Q: The target is a DUF2971 domain-containing protein from an unclassified Cellvibrio.

Target sequence: MDNLLYKYRSVDKNGLDILINSALYFPTTSTFNDPFDGQLLPVDFENELKDLGLHPGPIKLSSANEHIKEEINRVGVFCLCKTPDDILMWSHYADSHQGFCLGFKPDLKRKIETNGIPINQYPIAYEADHPFKEIYENYPDINSFEDFINLCENFKKAALTVKHEHWRYEAEERLISRESGLYLFQPEALDCVILGMNISNKDTFTIKNLLNRAEWKHVRLLKAFRGKAALKLEIREETKFQPI

Starting minibinder: MSDIYKMIDLFEIFARALRDEVEEAEKKAEEDGDDDDDGKEKLNDLQEDAQEIFKGFKKLLRKRIRKALKQ

Folding the sequences together gives this model.
């Protein structure tokens, strides 16, 4: 497996859409629940300023007001990992080994149709301390709006790209988009599909039929089997249907 | 990553809006020239208000990050 990036999926509508439409869905982070009150500026934020004796006064925040709802959950995150054979990843992210795993080539980012929306790729840093600790201990001098904006961006980036080191086994990389949603990709970015060891015959048939399409002719089909190592699976070739 | 990410995002959005309002007012004051005393006084009031709100942003962000690190 030549430095591939792997996505674990259930055999469901959203999982199969990758093969049906050559599309990746970038969901918002789970930390964005309830947006502001949709009619007004966030009341809690104004109240916090007032609690410090600060009053926003007549300053117009019209650009923020008009777009706050549209900016809620704007960042989209597509999570990949560097290994296809970890038994816990299959258990947690591939419907208890009943799903499948897609192996993408390392140049996947360059083969996504971004439509002008910035997408960046980050390896997850695994650290013993809270993601914010280093930034807080090196707190910069803030002399301008731009300094403050950059600081906020640095905290947000740390929140998205740093995990506690005991999750290091995930070997995660993230594609982070400025806008959540659906992105088409060039089929050549997909190298292989790996069937879960407990996948049903029905779902195997479905995936084999999808891989018989012309755009997936180059894609290798594999299957996971229980291995000798306690947390590792063995990945073996699986026969595709004959091309039409 | 709860409420703290959302709060940081809000600080950023409001800081950008505040910067943009000040920059827009500065641009208008320069375009109107030096014979618009009401425009210059209005710009000075906006800049003072913006500085006070900005001081609040800095204090609140640091306070909330410090609280998050204690949890």

A: All structures and changes in binding here come from computation, not from measurement.

Q: What does the binder mutation A68P do? The alanine, in helix 2, only grazes the target's H130.

A: Predicted affinity decreases sharply, and the model cannot place the binder reliably. Proline lacks a backbone hydrogen-bond donor, so it probably disrupts the end of this helix.

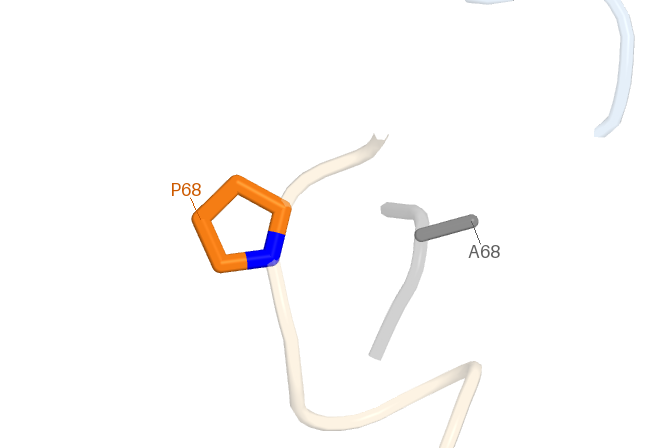
A68P overlaid on the earlier pose, with the old side chain gray and the new one orange; target residues, blue in these close-ups, are too distant to appear. In every panel, a dashed line is a polar contact in that particular model; the discussion ignores those that don't recur across predictions.

Q: What about E21K, in helix 1, where the glutamate brushes the target's K60?

A: This is predicted to be strongly deleterious, with no dependable binding pose. The new positive charge may be repelled by K60.

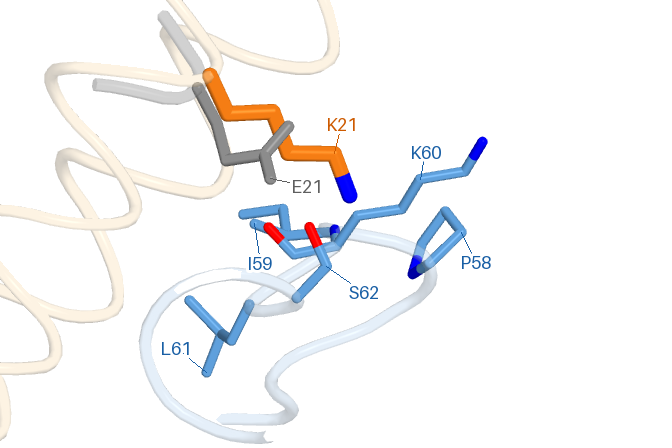
E21K overlaid on the earlier pose, near target I59, K60 and L61.

Q: The binder's E12, in helix 1, lies against target I149, C152 and the like-charged E153, and forms a salt bridge with K156. What happens with E12F?

A: By the model, the variant is far less likely to bind, and its placement is uncertain. Phenylalanine cannot keep the salt bridge, and its bulky ring probably suits these charged surroundings poorly.

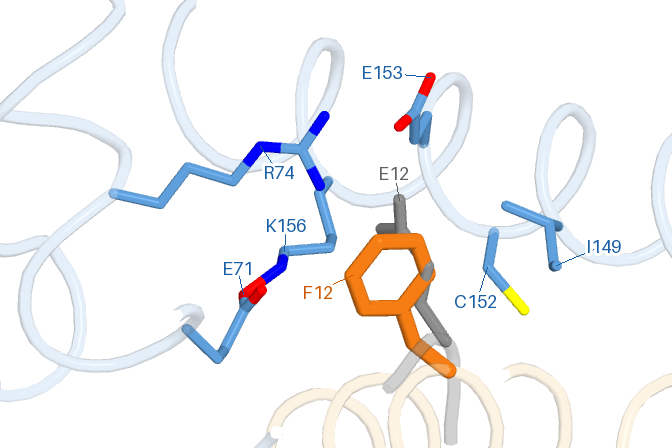
E12F among target I149, C152, E153 and K156.

Q: And M1V? The binder's N-terminal methionine rests on target A159.

A: Predicted binding is much weaker, again without a trustworthy pose. Such a small contact does not explain so large an effect.

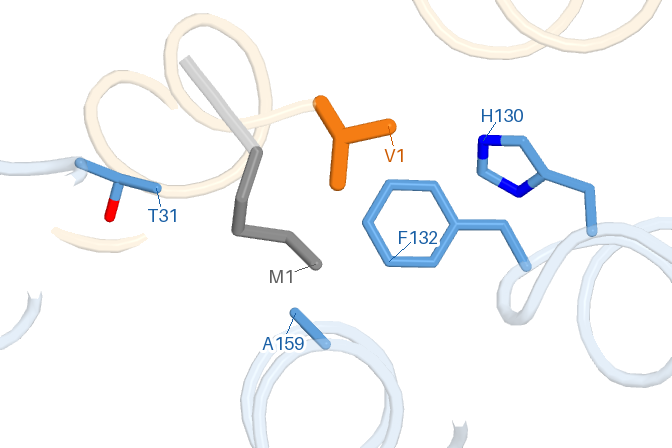
M1V overlaid on the earlier pose, near target H130, F132 and A159.

Q: How does E21Q fare, replacing the glutamate at the edge of target K60?

A: Predicted affinity increases, making this the running best. The glutamine lightly touches target I59, K60 and S63, and the binder's K6 gains a contact with target S30. A neutral amide may suit this rim better than either charge, though such faint contacts leave the reason uncertain.

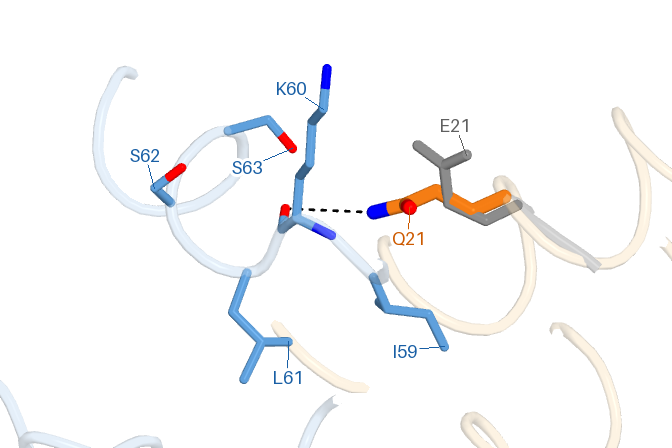
E21Q beside target I59, K60 and S63.

Q: What if L10S and D49H are added? In helix 1, L10 touches target I68 and I72; in helix 2, D49 touches target P58 and I59.

A: The predicted effect is positive, and both join E21Q in the running best. The serine sits against target P42 and I68, while the histidine lies along target P56, G57 and P58. Its ring may cover this proline-rich loop better than a carboxylate does, and the serine may ease crowding, but neither mutation can be credited alone.

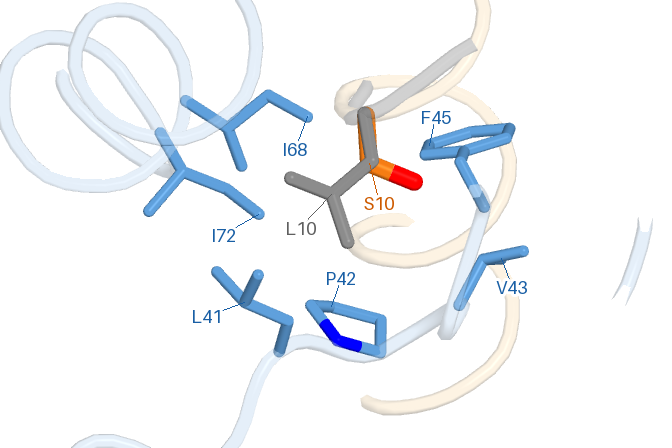
L10S near target P42, I68 and I72.

Q: The binder's Y5, in helix 1, leans on target K156 and L160. What does Y5E do?

A: Predicted binding is weaker than for the running best. The glutamate hydrogen-bonds to target T29 and touches A159 and L160, but makes no salt bridge with K156. The binder's D9 also loses its hydrogen bond to the target's N73 backbone. The tyrosine's broad surface probably serves this patch better.

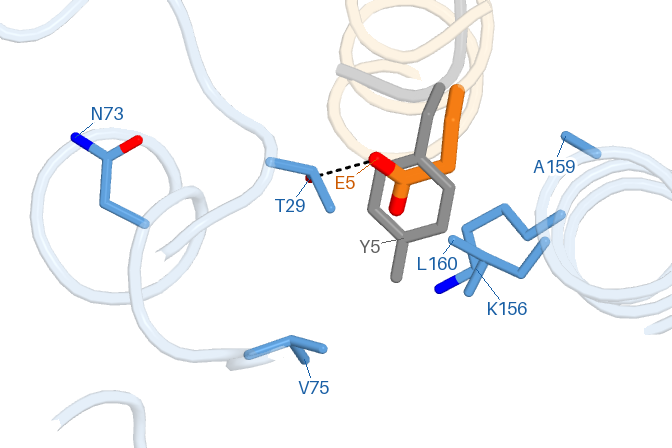
Y5E among target T29, K156, A159 and L160.

Q: What about R19Q with L60Y? In helix 1, R19 touches target F145 and forms a salt bridge with E146; in helix 2, L60 touches target E48.

A: Predicted affinity falls steeply. The glutamine keeps the F145 contact but loses the salt bridge, while the tyrosine hydrogen-bonds to E48 and meets target L52. The lost charge pair or the larger ring could be responsible.

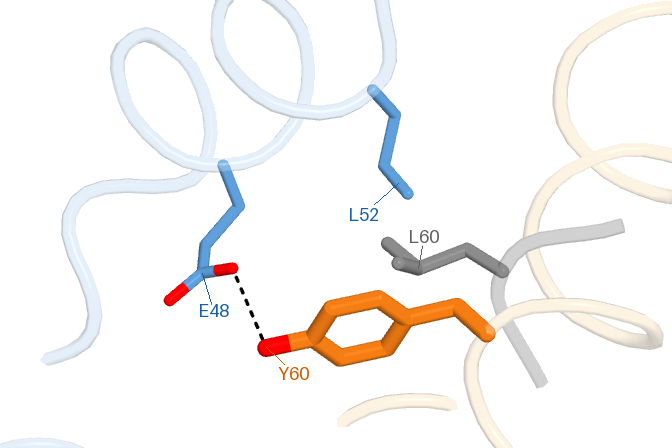
L60Y beside target E48 and L52.

Q: In the running best, M1 contacts target P131 and A159. How does M1K compare?

A: It is predicted to be neutral and is not kept. The lysine makes no lasting contact with the target, so the methionine's contacts appear dispensable. That leaves the valine result unexplained.

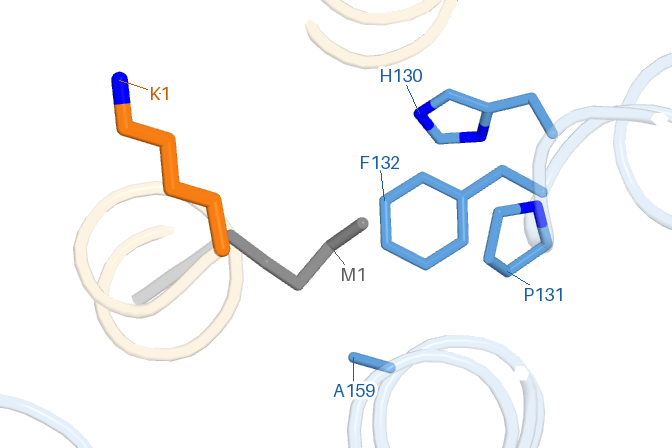
M1K near target P131, F132 and A159.

Q: And S10I with I65M? S10 touches target P42 and I68, and I65, in helix 2, sits against target F132, Y136 and F155.

A: The pair is predicted to be highly deleterious. The binder shifts position, bringing the isoleucine against target F32, F45 and E48, while the methionine trades F132 for Y139. A branched side chain at position 10 may fit the original site badly, or methionine may fill the aromatic patch less snugly; the two effects cannot be separated.

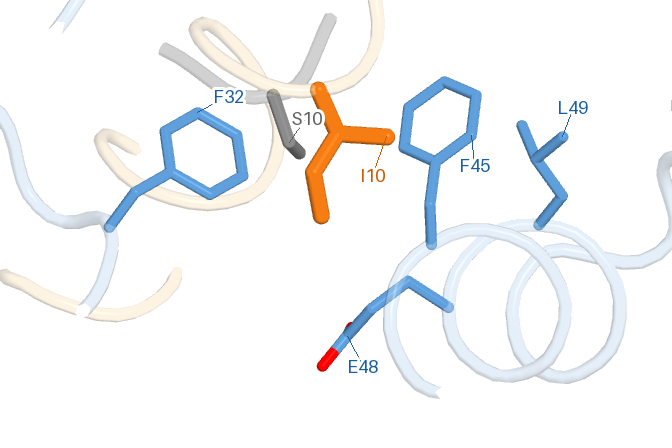
S10I near target F32, F45 and E48, with the old binder overlaid on the new pose.

Q: What happens with Y5V and H49N? Y5 contacts target K156 and L160, and H49 runs along target P56, G57 and P58.

A: The model finds this variant less likely to bind. The valine keeps both neighbors, and the asparagine slides from P56 toward target I59, hydrogen-bonding to its backbone. Each mutation replaces a ring with something smaller, so lost surface at either site may outweigh the new bond.

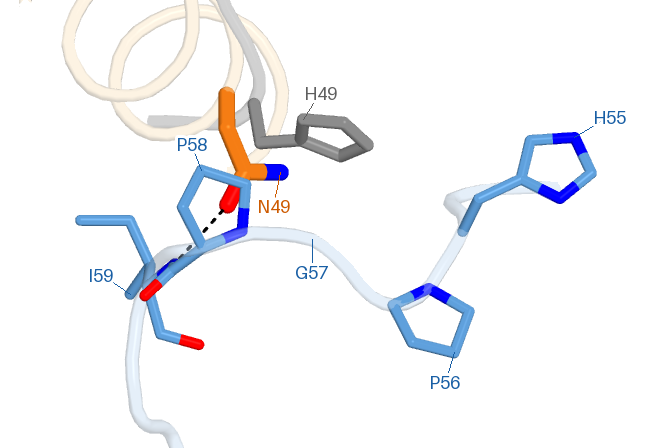
H49N along the target loop from H55 to I59.

Q: How about I13V with I53L? In helix 1, I13 touches target H67, I68, E71 and I72; in helix 2, I53 touches target L49 and I59.

A: The predicted effect is negative. The valine keeps H67 and I68 and gains target A64, but no longer reaches E71 or I72. The leucine retains both partners and adds target P56. Shortening residue 13 is a plausible cause, though the leucine's different shape could also matter.

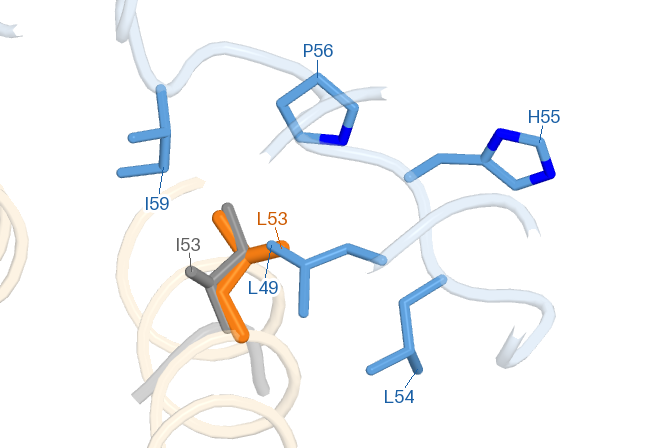
I53L near target L49, P56 and I59.

Q: What do Y5H and L61N do together? Y5 lies on target K156 and L160, and L61, in helix 2, on target F148.

A: Predicted affinity decreases greatly, and no reliable pose emerges. Both mutations put more polar groups against largely nonpolar surfaces. Burying an amide beside F148 would probably be costly, but the histidine may contribute too.

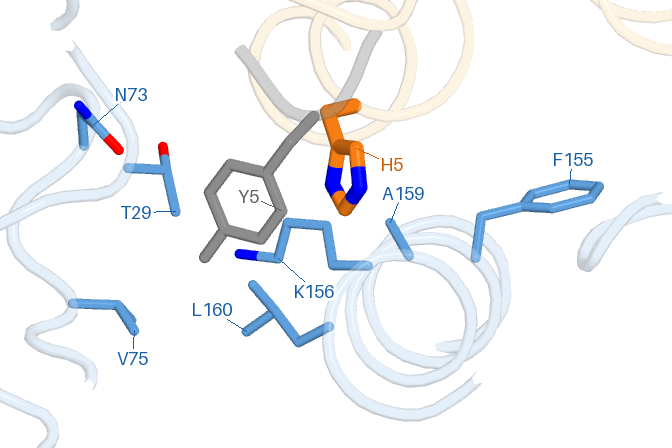
Y5H overlaid on the earlier pose, near target T29, K156 and L160.

Q: The binder's F54, in helix 2, nestles against target I142, S144, F145 and F148. What does F54L do?

A: It is predicted to be beneficial and joins the running best. Leucine keeps the same neighbors, while the binder's A50 newly reaches target F145, and the binder's A17 and R19 reach target H67 and I149. A smaller hydrophobic side chain may let the helices settle more closely.

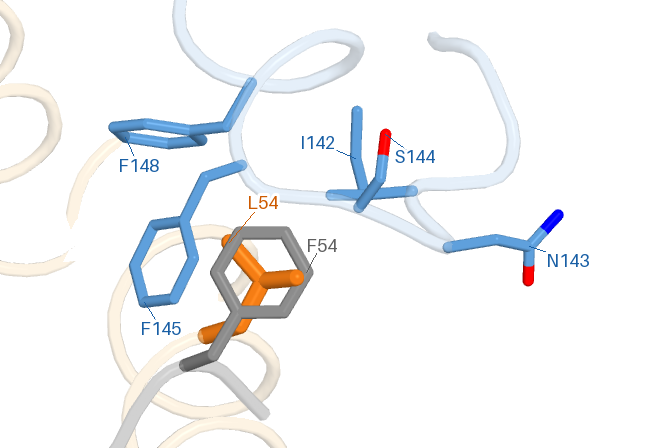
F54L among target I142, S144, F145 and F148.

Q: And S2Y with R16K, both in helix 1? S2 touches target T29 and S30 and hydrogen-bonds to the T29 backbone. R16 touches target I149 and forms a salt bridge with E153.

A: Predicted binding weakens. Both new side chains keep their packing contacts, but the tyrosine loses the hydrogen bond and the lysine loses the salt bridge. Either loss could account for the decline.

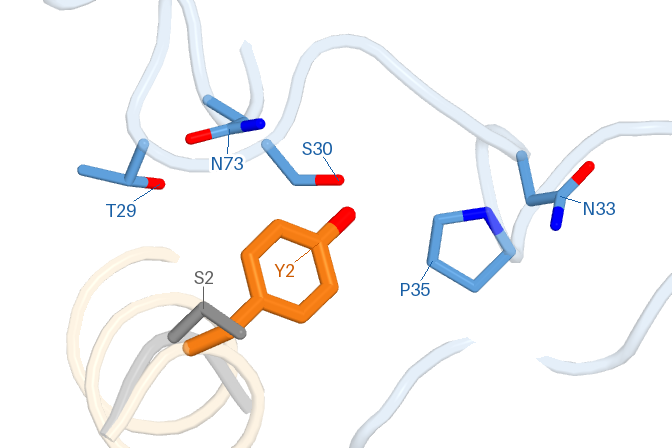
S2Y beside target T29 and S30.

Q: Which design is best overall?

A: The one carrying L10S, E21Q, D49H and F54L. Its predicted binding is much stronger than the starting design's, and its interface is modelled with confidence.

Final sequence: MSDIYKMIDSFEIFARALRDQVEEAEKKAEEDGDDDDDGKEKLNDLQEHAQEILKGFKKLLRKRIRKALKQ

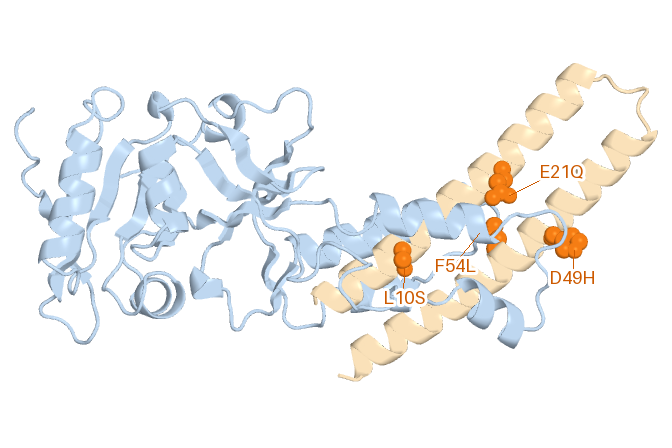
The whole final complex, with the target pale blue, the binder pale orange and the side chains changed from the start as orange spheres.

Q: What does this target want from a binder?

A: The predictions favor two helices presenting a broad hydrophobic face. The binder's F11, L54, F57 and L61 gather around target F148, with leucine preferred to phenylalanine at 54. The binder's I8, I65 and L69 cover target F132, while its I13 and F14 meet target I68. Several of these positions were never varied, so their roles rest on modelled contacts alone.

Around that core, the predictions favor well-matched polar groups. The binder's D9 and E12 pair with target K156, its R16 with target E153, and its S2 with the target's T29 backbone. They also favor tyrosine at binder position 5, neutral glutamine at 21 and, as a pair, small serine at 10 with histidine at 49.

They argue against proline at binder position 68, lysine at 21, phenylalanine at 12, glutamate at 5 and, for unclear reasons, valine at 1. With less certainty, since these came in paired mutations, they discourage shortening residue 13, making residue 61 polar, or giving up the binder's salt bridges to target E146 and E153.